Scientist: The target is the group-specific protein from Bacillales, or possibly one domain of it.

Target sequence: MKIKEERFQRVVKKRLARTLKEIDLISNLSTNRYAFTEEEANQVLVALNNKVKYVEGLFKRRLALKAKRDTLNGIE

Starting binder: DDEDDEDDEEEDVLEPAEELVGDEDDDEELIELINFLKKQIQEARNLLKKQPPGSIVAKIIRRDIATLMKILKFVIKQLAKALAAKAAQ

Computed backbone of the complex, before any changes:
């Protein structure tokens, strides 16, 4: 359905851009303007990676549900 | 009633938990989401155990767990609504 596709593109344009900008700001913490330990840097990366895994899981779940519904719609 | 005519500012203020539940998700799909959220909460709790107490990352993880718990509670309410609607048919 084109409405849901257009909604996704419109919202992802805003939300993904904001998210990538904030990640760029986090990457600036790695510069010589800041002091950090290896453990502190690793903790930042762990938190980021866990959030990405959460997002990945939600998209995969929705894609699996869509594939299941498409199969059922083909069984008339 | 599709709310697609809302402007972008209104979409940005939508409750994140409401966005996770699909308009057409049935009870089995909501149960799967509940199990997924429970797994994510457990993984966050396991990660929290590895953090120094009082660290910045520990505080962030505790906040994320609290958010996931609120989302889980919302999805459980949606499941109850779906089951009640199914029983009313």
């Amino acid at each position: 359905m084109k409405i849901k596709e257009e909604r996704f593109q419109r919202v992802v344009k805003k939300r993904l851009a904001r998210t990538l900008k904030e990640i760029d700001l986090i990457s600036n913490l790695s510069t010589n303007r800041y002091a950090f330990t290896e453990e502190e840097a690793n903790q930042v990366l762990v938190a980021l990676n866990n959030k990405v895994k959460y997002v990945e899981g939600l998209f995969k779940r929705r894609l699996a549900l869509k594939a299941k519904r498409d199969t059922l719609n083909g069984i008339e | 009633d599709d709310e697609d005519d809302e402007d972008d500012e209104e979409e940005d203020v939508l409750e994140p938990a409401e966005e996770l539940v699909g308009d057409e998700d049935d009870d089995e799909e909501l149960i799967e989401l509940i199990n997924f959220l429970k797994k994510q909460i457990q993984e966050a709790r396991n990660l929290l155990k590895k953090q120094p107490p009082g660290s910045i990352v520990a505080k962030i993880i505790r906040r994320d767990i609290a958010t996931l718990m609120k989302i889980l509670k919302f999805v459980i309410k949606q499941l109850a609504k779906a089951l009640a609607a199914k029983a009313a048919q």

Colleague: All structures and binding effects here are computed predictions, not laboratory measurements.

Scientist: What do the mutations D4E and E6D, in the binder's first helix, do?

Colleague: They are predicted to be harmless, with no real gain either. Each exchanges one acidic side chain for another, and neither position keeps in contact with the target before or after. The starting design remains the reference.

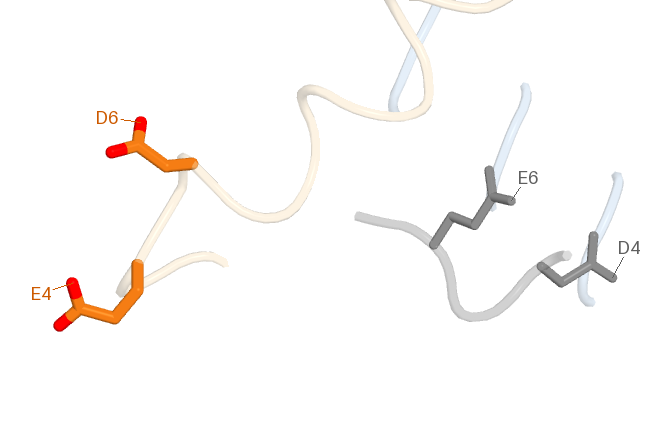
D4E and E6D, with the old binder overlaid on the new pose, old side chains gray and new ones orange; target residues, blue in close-ups, are too distant to appear. Dashes in these pictures mark polar contacts in a single prediction; some don't hold up in repeat predictions, and the text doesn't count them.

Scientist: And E32S in helix 3, with Q51Y in the loop after it?

Colleague: That design is predicted to bind more tightly and becomes the reference. E32 only grazes the target's R61 and L65, whereas the shorter serine hydrogen-bonds to R61. Y51 replaces a hydrogen bond to the target's Q43 with ring packing. The binder's D26 and E28 also form salt bridges with target R69, while its D25 lets go of R62. Either mutation could be responsible.

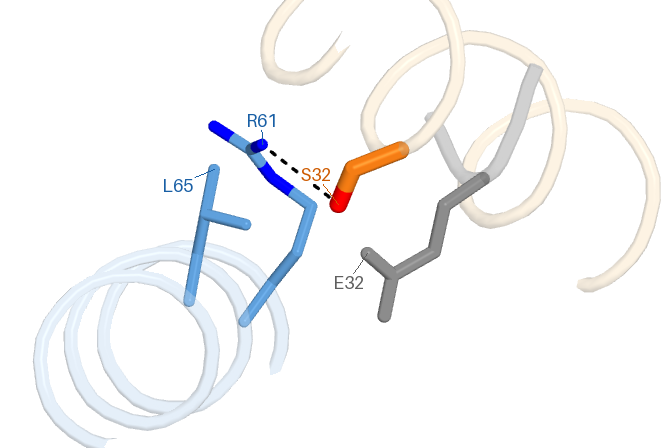
E32S beside the target's R61 and L65.

Scientist: What about D1N at the N-terminus, Q40H in helix 3 and I61F in helix 4?

Colleague: The modelled interface improves, and all three carry forward. Q40 rests against the target's Y54, and histidine reaches N50 as well. I61 has no lasting contact, but the larger phenylalanine lies against the target's A47 and N50. Position 1 stays clear of the target, so the new rings probably supply the gain by covering more surface, though their shares can't be separated.

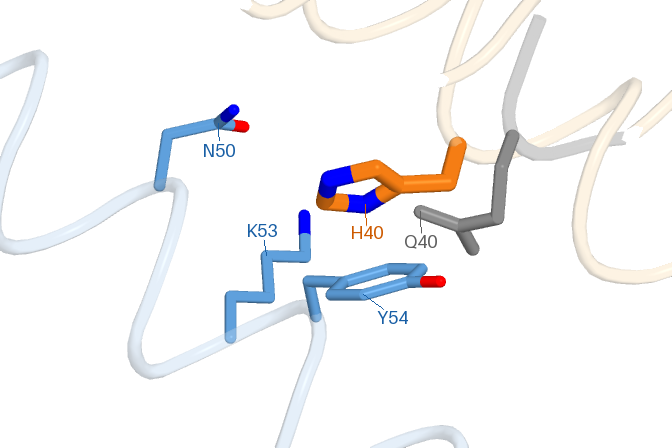
Q40H with the target's N50, K53 and Y54.

Scientist: Suppose D4E is paired with P52K, in the loop between helices 3 and 4.

Colleague: Predicted binding is about the same, so the reference stands. Position 4 still makes no contact. P52 sits against the target's E39, and lysine merely brushes E39 and Q43. An opposite charge nearby evidently doesn't guarantee a salt bridge.

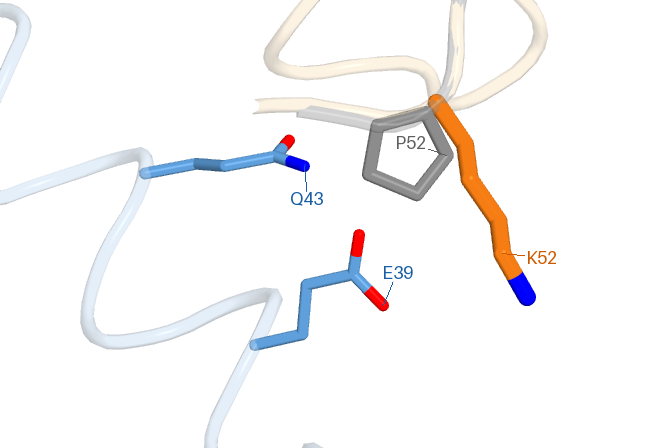
P52K near the target's E39 and Q43.

Scientist: How do E24D, in the loop before helix 3, and E29D, within that helix, fare?

Colleague: The design is level with the reference by the score and isn't adopted. E24 hardly reaches the target's R69, so shortening it gives up little. D29 loses the salt bridge to target R61 but retains the backbone hydrogen bond to it, the packing on L65 and the salt bridge to R69. A shorter acid seems adequate here.

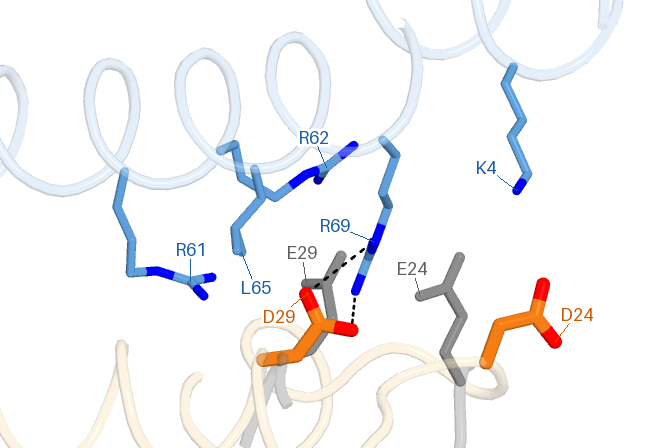
E24D and E29D with the target's K4, R61, R62, L65 and R69.

Scientist: What happens with F36A in helix 3 and P52R in the loop?

Colleague: The pair is predicted to diminish binding and is dropped. F36 spreads its ring across the target's Y54, G57 and L58, while alanine scarcely reaches L58 and R61. The binder's L20 also comes off L58, and R52 loses proline's contact with target E39. Since lysine is tolerated at 52, the missing ring is the likelier cause: glycine leaves room on the target helix that a large side chain can fill.

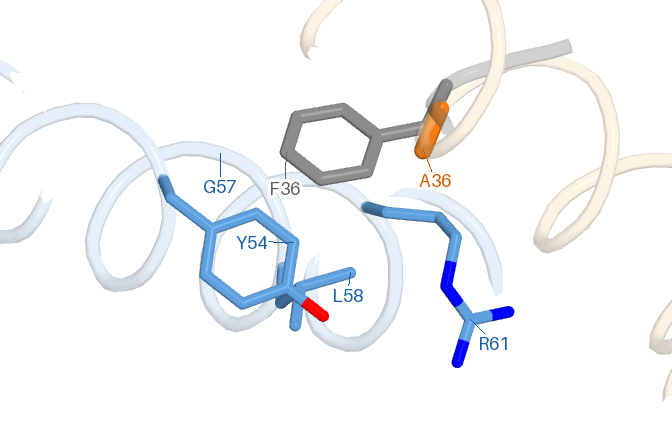
F36A facing the target's Y54, G57, L58 and R61.

Scientist: Take E28D and E29R in helix 3, plus L68F in helix 4.

Colleague: This design is predicted to bind much more weakly, so the reference holds. E28 lies against the target's L65 and pairs with its K68, and the shorter aspartate does neither. R29 still touches L65, but it gives up the salt bridges to R61 and R69 and puts a positive charge beside R61. F68 meets the target's Y54 as leucine does. Reversing a charge against such a basic patch is a plausible cause, though it isn't isolated.

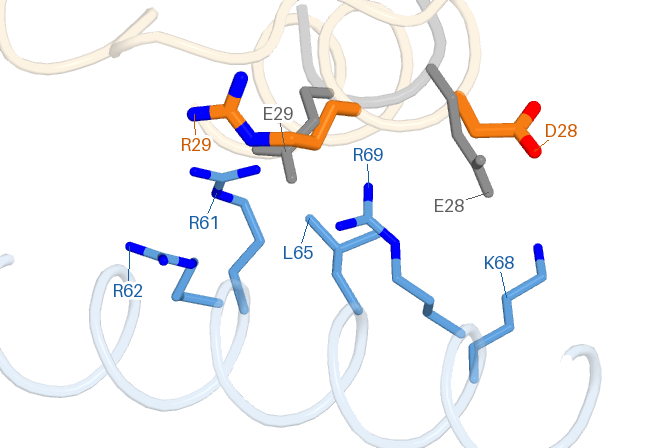
E28D and E29R with the target's R61, R62, L65, K68 and R69.

Scientist: And L20Y in helix 2 with A44T in helix 3?

Colleague: Together they are predicted to boost binding, giving a new reference. Tyrosine preserves leucine's packing on the target's L58 and adds a hydrogen bond to Y54. A44 is barely within reach of target N50, whereas threonine hydrogen-bonds to it. Both bring a hydroxyl to a polar partner, which may outweigh the binder's H40 leaving N50 and its S55 leaving Q43.

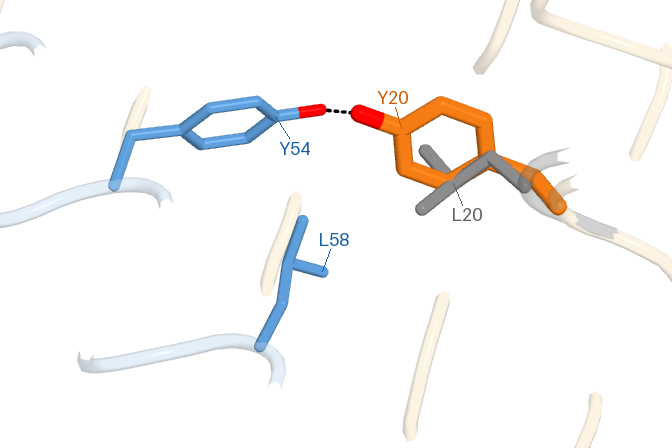
L20Y beside the target's Y54 and L58.

Scientist: What of E11G in helix 1 and I56K in helix 4?

Colleague: They make little predicted difference and aren't kept. Position 11 has no persistent contact with either side chain here, and I56 only skims the target's Q43, so lysine has little to forfeit. The binder's Y51 and F61 slip off target V46 and N50, respectively, at no clear cost.

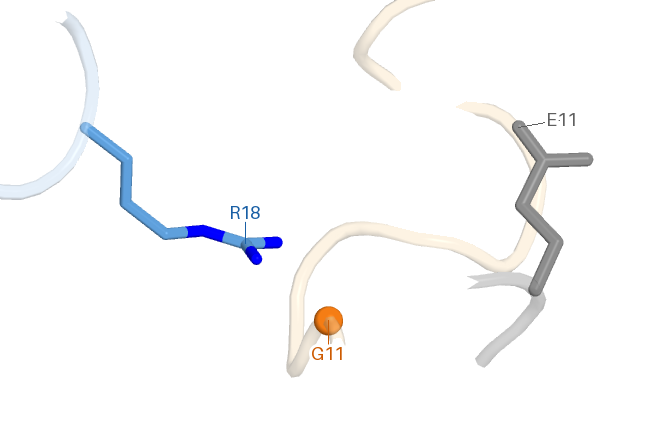
E11G near the target's R18, with the old binder overlaid on the new pose.

Scientist: How about L33Q and L47Y, both in helix 3?

Colleague: The modelled interface deteriorates sharply, and the reference stays. Locally, little looks amiss: Q33 lies against the target's R61 as leucine does, and Y47 adds V46 to leucine's contact with N50. But the binder shifts on the target, and its D26 and E28 lose their salt bridges to R69. The bulkier ring might force that move, or polar glutamine might support the helices less well than leucine.

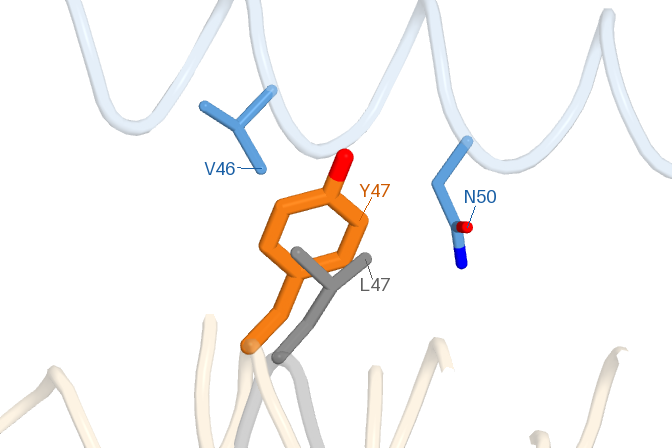
L47Y with the target's V46 and N50.

Scientist: In the same helix, what do H40L and E43W do?

Colleague: They are predicted to be very harmful, and neither is retained. L40 touches the target's Y54, like histidine. Tryptophan rests on target K53 and hydrogen-bonds to N50, but it removes E43's salt bridge with K53. The binder's F36 also leaves Y54, and its T44 switches its hydrogen bond from N50 to Y54. I suspect the large ring both sacrifices a useful charge and disturbs its neighbors, though H40L may contribute.

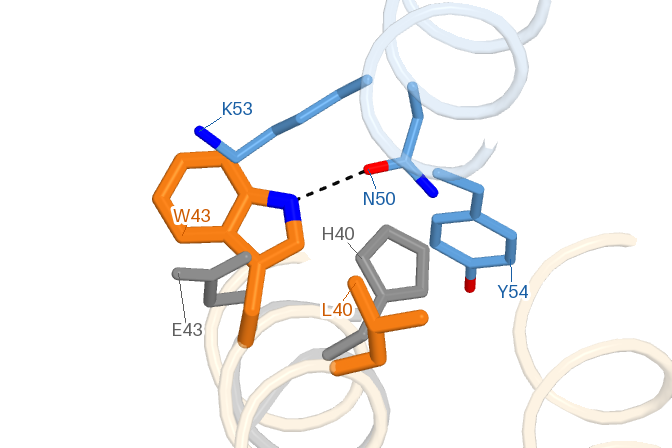
H40L and E43W with the target's N50, K53 and Y54.

Scientist: And D4Q in helix 1 with V57H in helix 4?

Colleague: That design is far inferior by the score and is set aside. Like valine, histidine sits against the target's Q43, and it adds hydrogen bonds to Q43 and the backbone of V44. However, the binder's Y51 loses target V46, and its F61 loses V46 and N50. With position 4 still out of contact, the likely explanation is that histidine crowds a spot suited to valine.

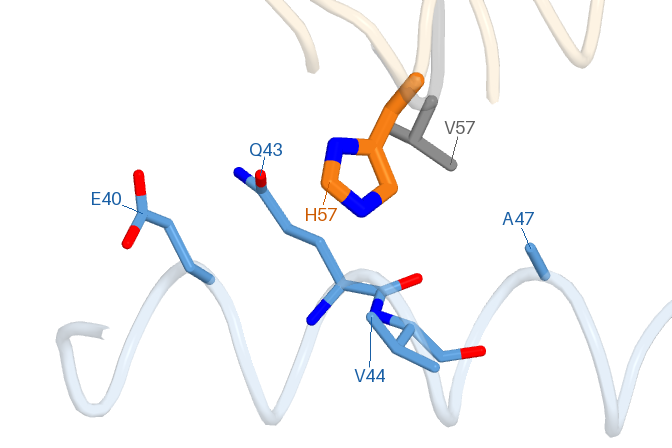
V57H among the target's E40, Q43, V44 and A47.

Scientist: What if E43Q in helix 3 is combined with L68F in helix 4?

Colleague: The design is predicted to bind more weakly, leaving the reference in place. Glutamine is about glutamate's size but neutral, and the salt bridge to the target's K53 fades to a marginal contact. F68 rests on target Y54 without adding anything to leucine's contact. This fits a need for an acid at 43, but L68F appears in both this and an earlier losing design, so it may share the blame.

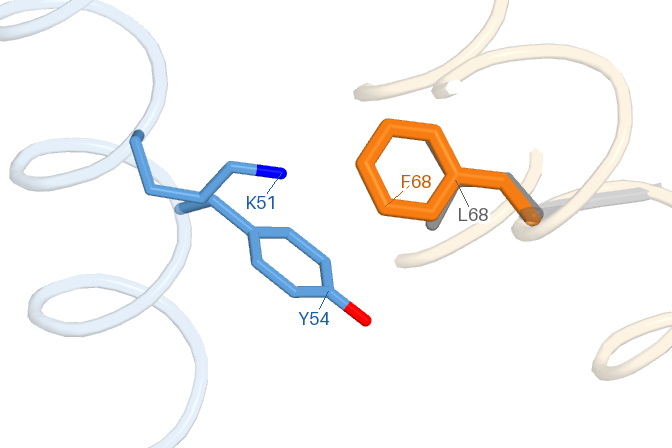
L68F beside the target's K51 and Y54.

Scientist: What comes of L37I and L47K, both in helix 3?

Colleague: They are predicted to be helpful, and this becomes the reference. Isoleucine largely gives up L37's contact with the target's Y54. Lysine turns leucine's packing on target N50 into a hydrogen bond, though it brings a like charge close to K53. Elsewhere, the binder's D8 pairs with target K14 and its I56 settles against E40 and Q43, while a few contacts with R61 and V46 loosen. The gain may come from this wider adjustment as much as from the new hydrogen bond.

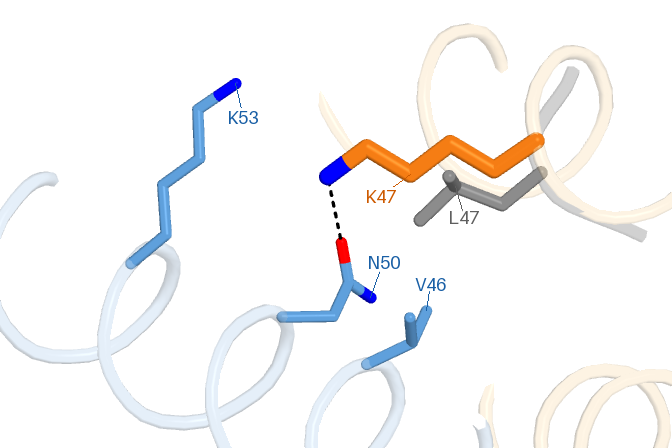
L47K with the target's V46, N50 and K53.

Scientist: What about D26A and Y51V, in the loops flanking helix 3, with L68I in helix 4?

Colleague: Predicted binding falls steeply, so they are discarded. Alanine can't make D26's salt bridge to the target's R69, although the binder's E29 picks one up. V51 still meets target Q43 and I68 still meets Y54, but the binder's Y20 loses its hold on Y54 and its E19 parts from R15. Smaller or differently branched side chains may unsettle the fit, but no single mutation can be blamed.

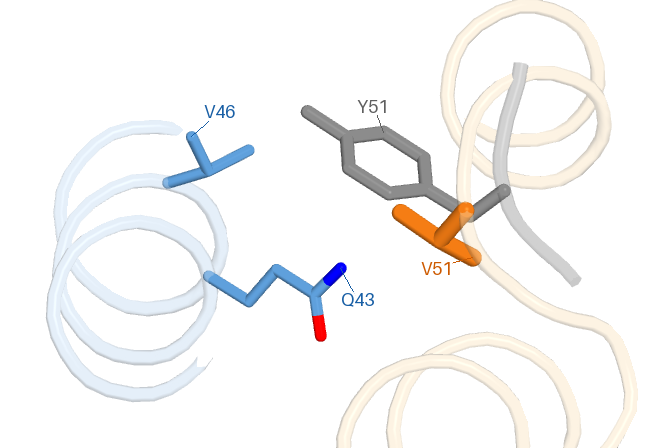
Y51V near the target's Q43 and V46.

Scientist: And H40F with K47H, in helix 3?

Colleague: The modelled interface deteriorates, and the reference is unchanged. Phenylalanine extends histidine's contact from the target's Y54 to N50 and K53, but H47 only grazes N50, where lysine makes a hydrogen bond. The binder's D8 and I56 also lose target K14 and E40, respectively. Broader packing apparently doesn't compensate for those losses.

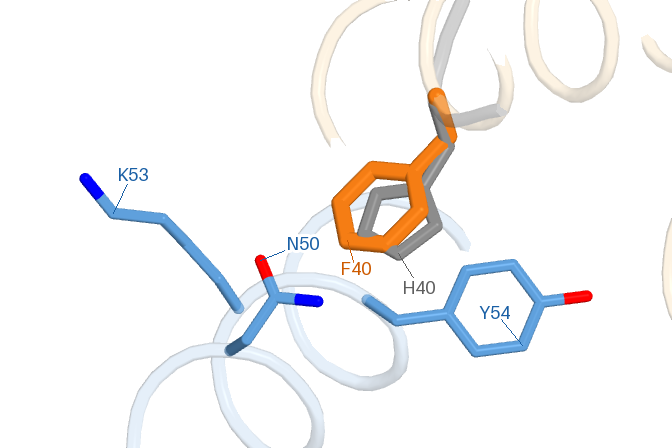
H40F with the target's N50, K53 and Y54.

Scientist: Which design is best overall?

Colleague: The one carrying D1N, L20Y, E32S, L37I, Q40H, A44T, L47K, Q51Y and I61F. It is predicted to bind much more tightly than the start, and its interface is modelled with confidence.

Final binder: NDEDDEDDEEEDVLEPAEEYVGDEDDDEELISLINFIKKHIQETRNKLKKYPPGSIVAKIFRRDIATLMKILKFVIKQLAKALAAKAAQ

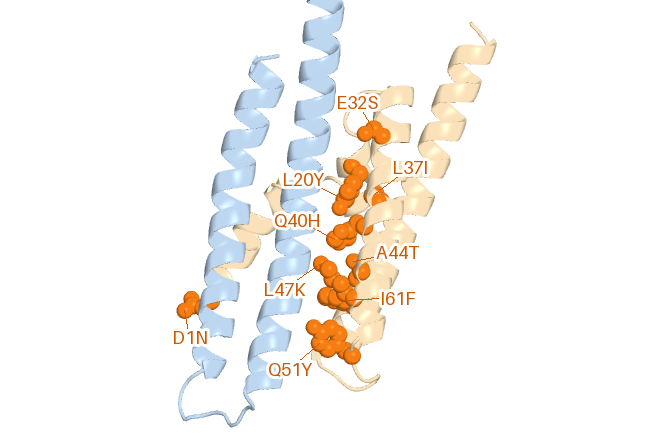
The final complex, with the target pale blue, the binder pale orange and the side chains that differ from the start as orange spheres.

Scientist: So what does this target want from a binder?

Colleague: The predictions favor a packed center bordered by acids. On the binder, that means rings at 20 and 36 against the target's Y54 and L58, supported by H40 and L68. The binder's Y51, compact V57 and F61 cover the target's stretch from Q43 to N50. Hydrogen-bonding side chains suit 32, facing target R61, and 44 and 47, facing N50. Acids at 26, 28 and 29 meet the target's R61, K68 and R69, while the binder's E19, E43 and D64 pair with R15, K53 and K51, respectively.

The predictions disfavor a small residue at 36, a positive charge at 29, removing the acid at 26 or 43, and rings at 47 or 57, though each of those lessons rests on combined mutations. Extra contacts at one position seem worth having only when the surrounding fit survives.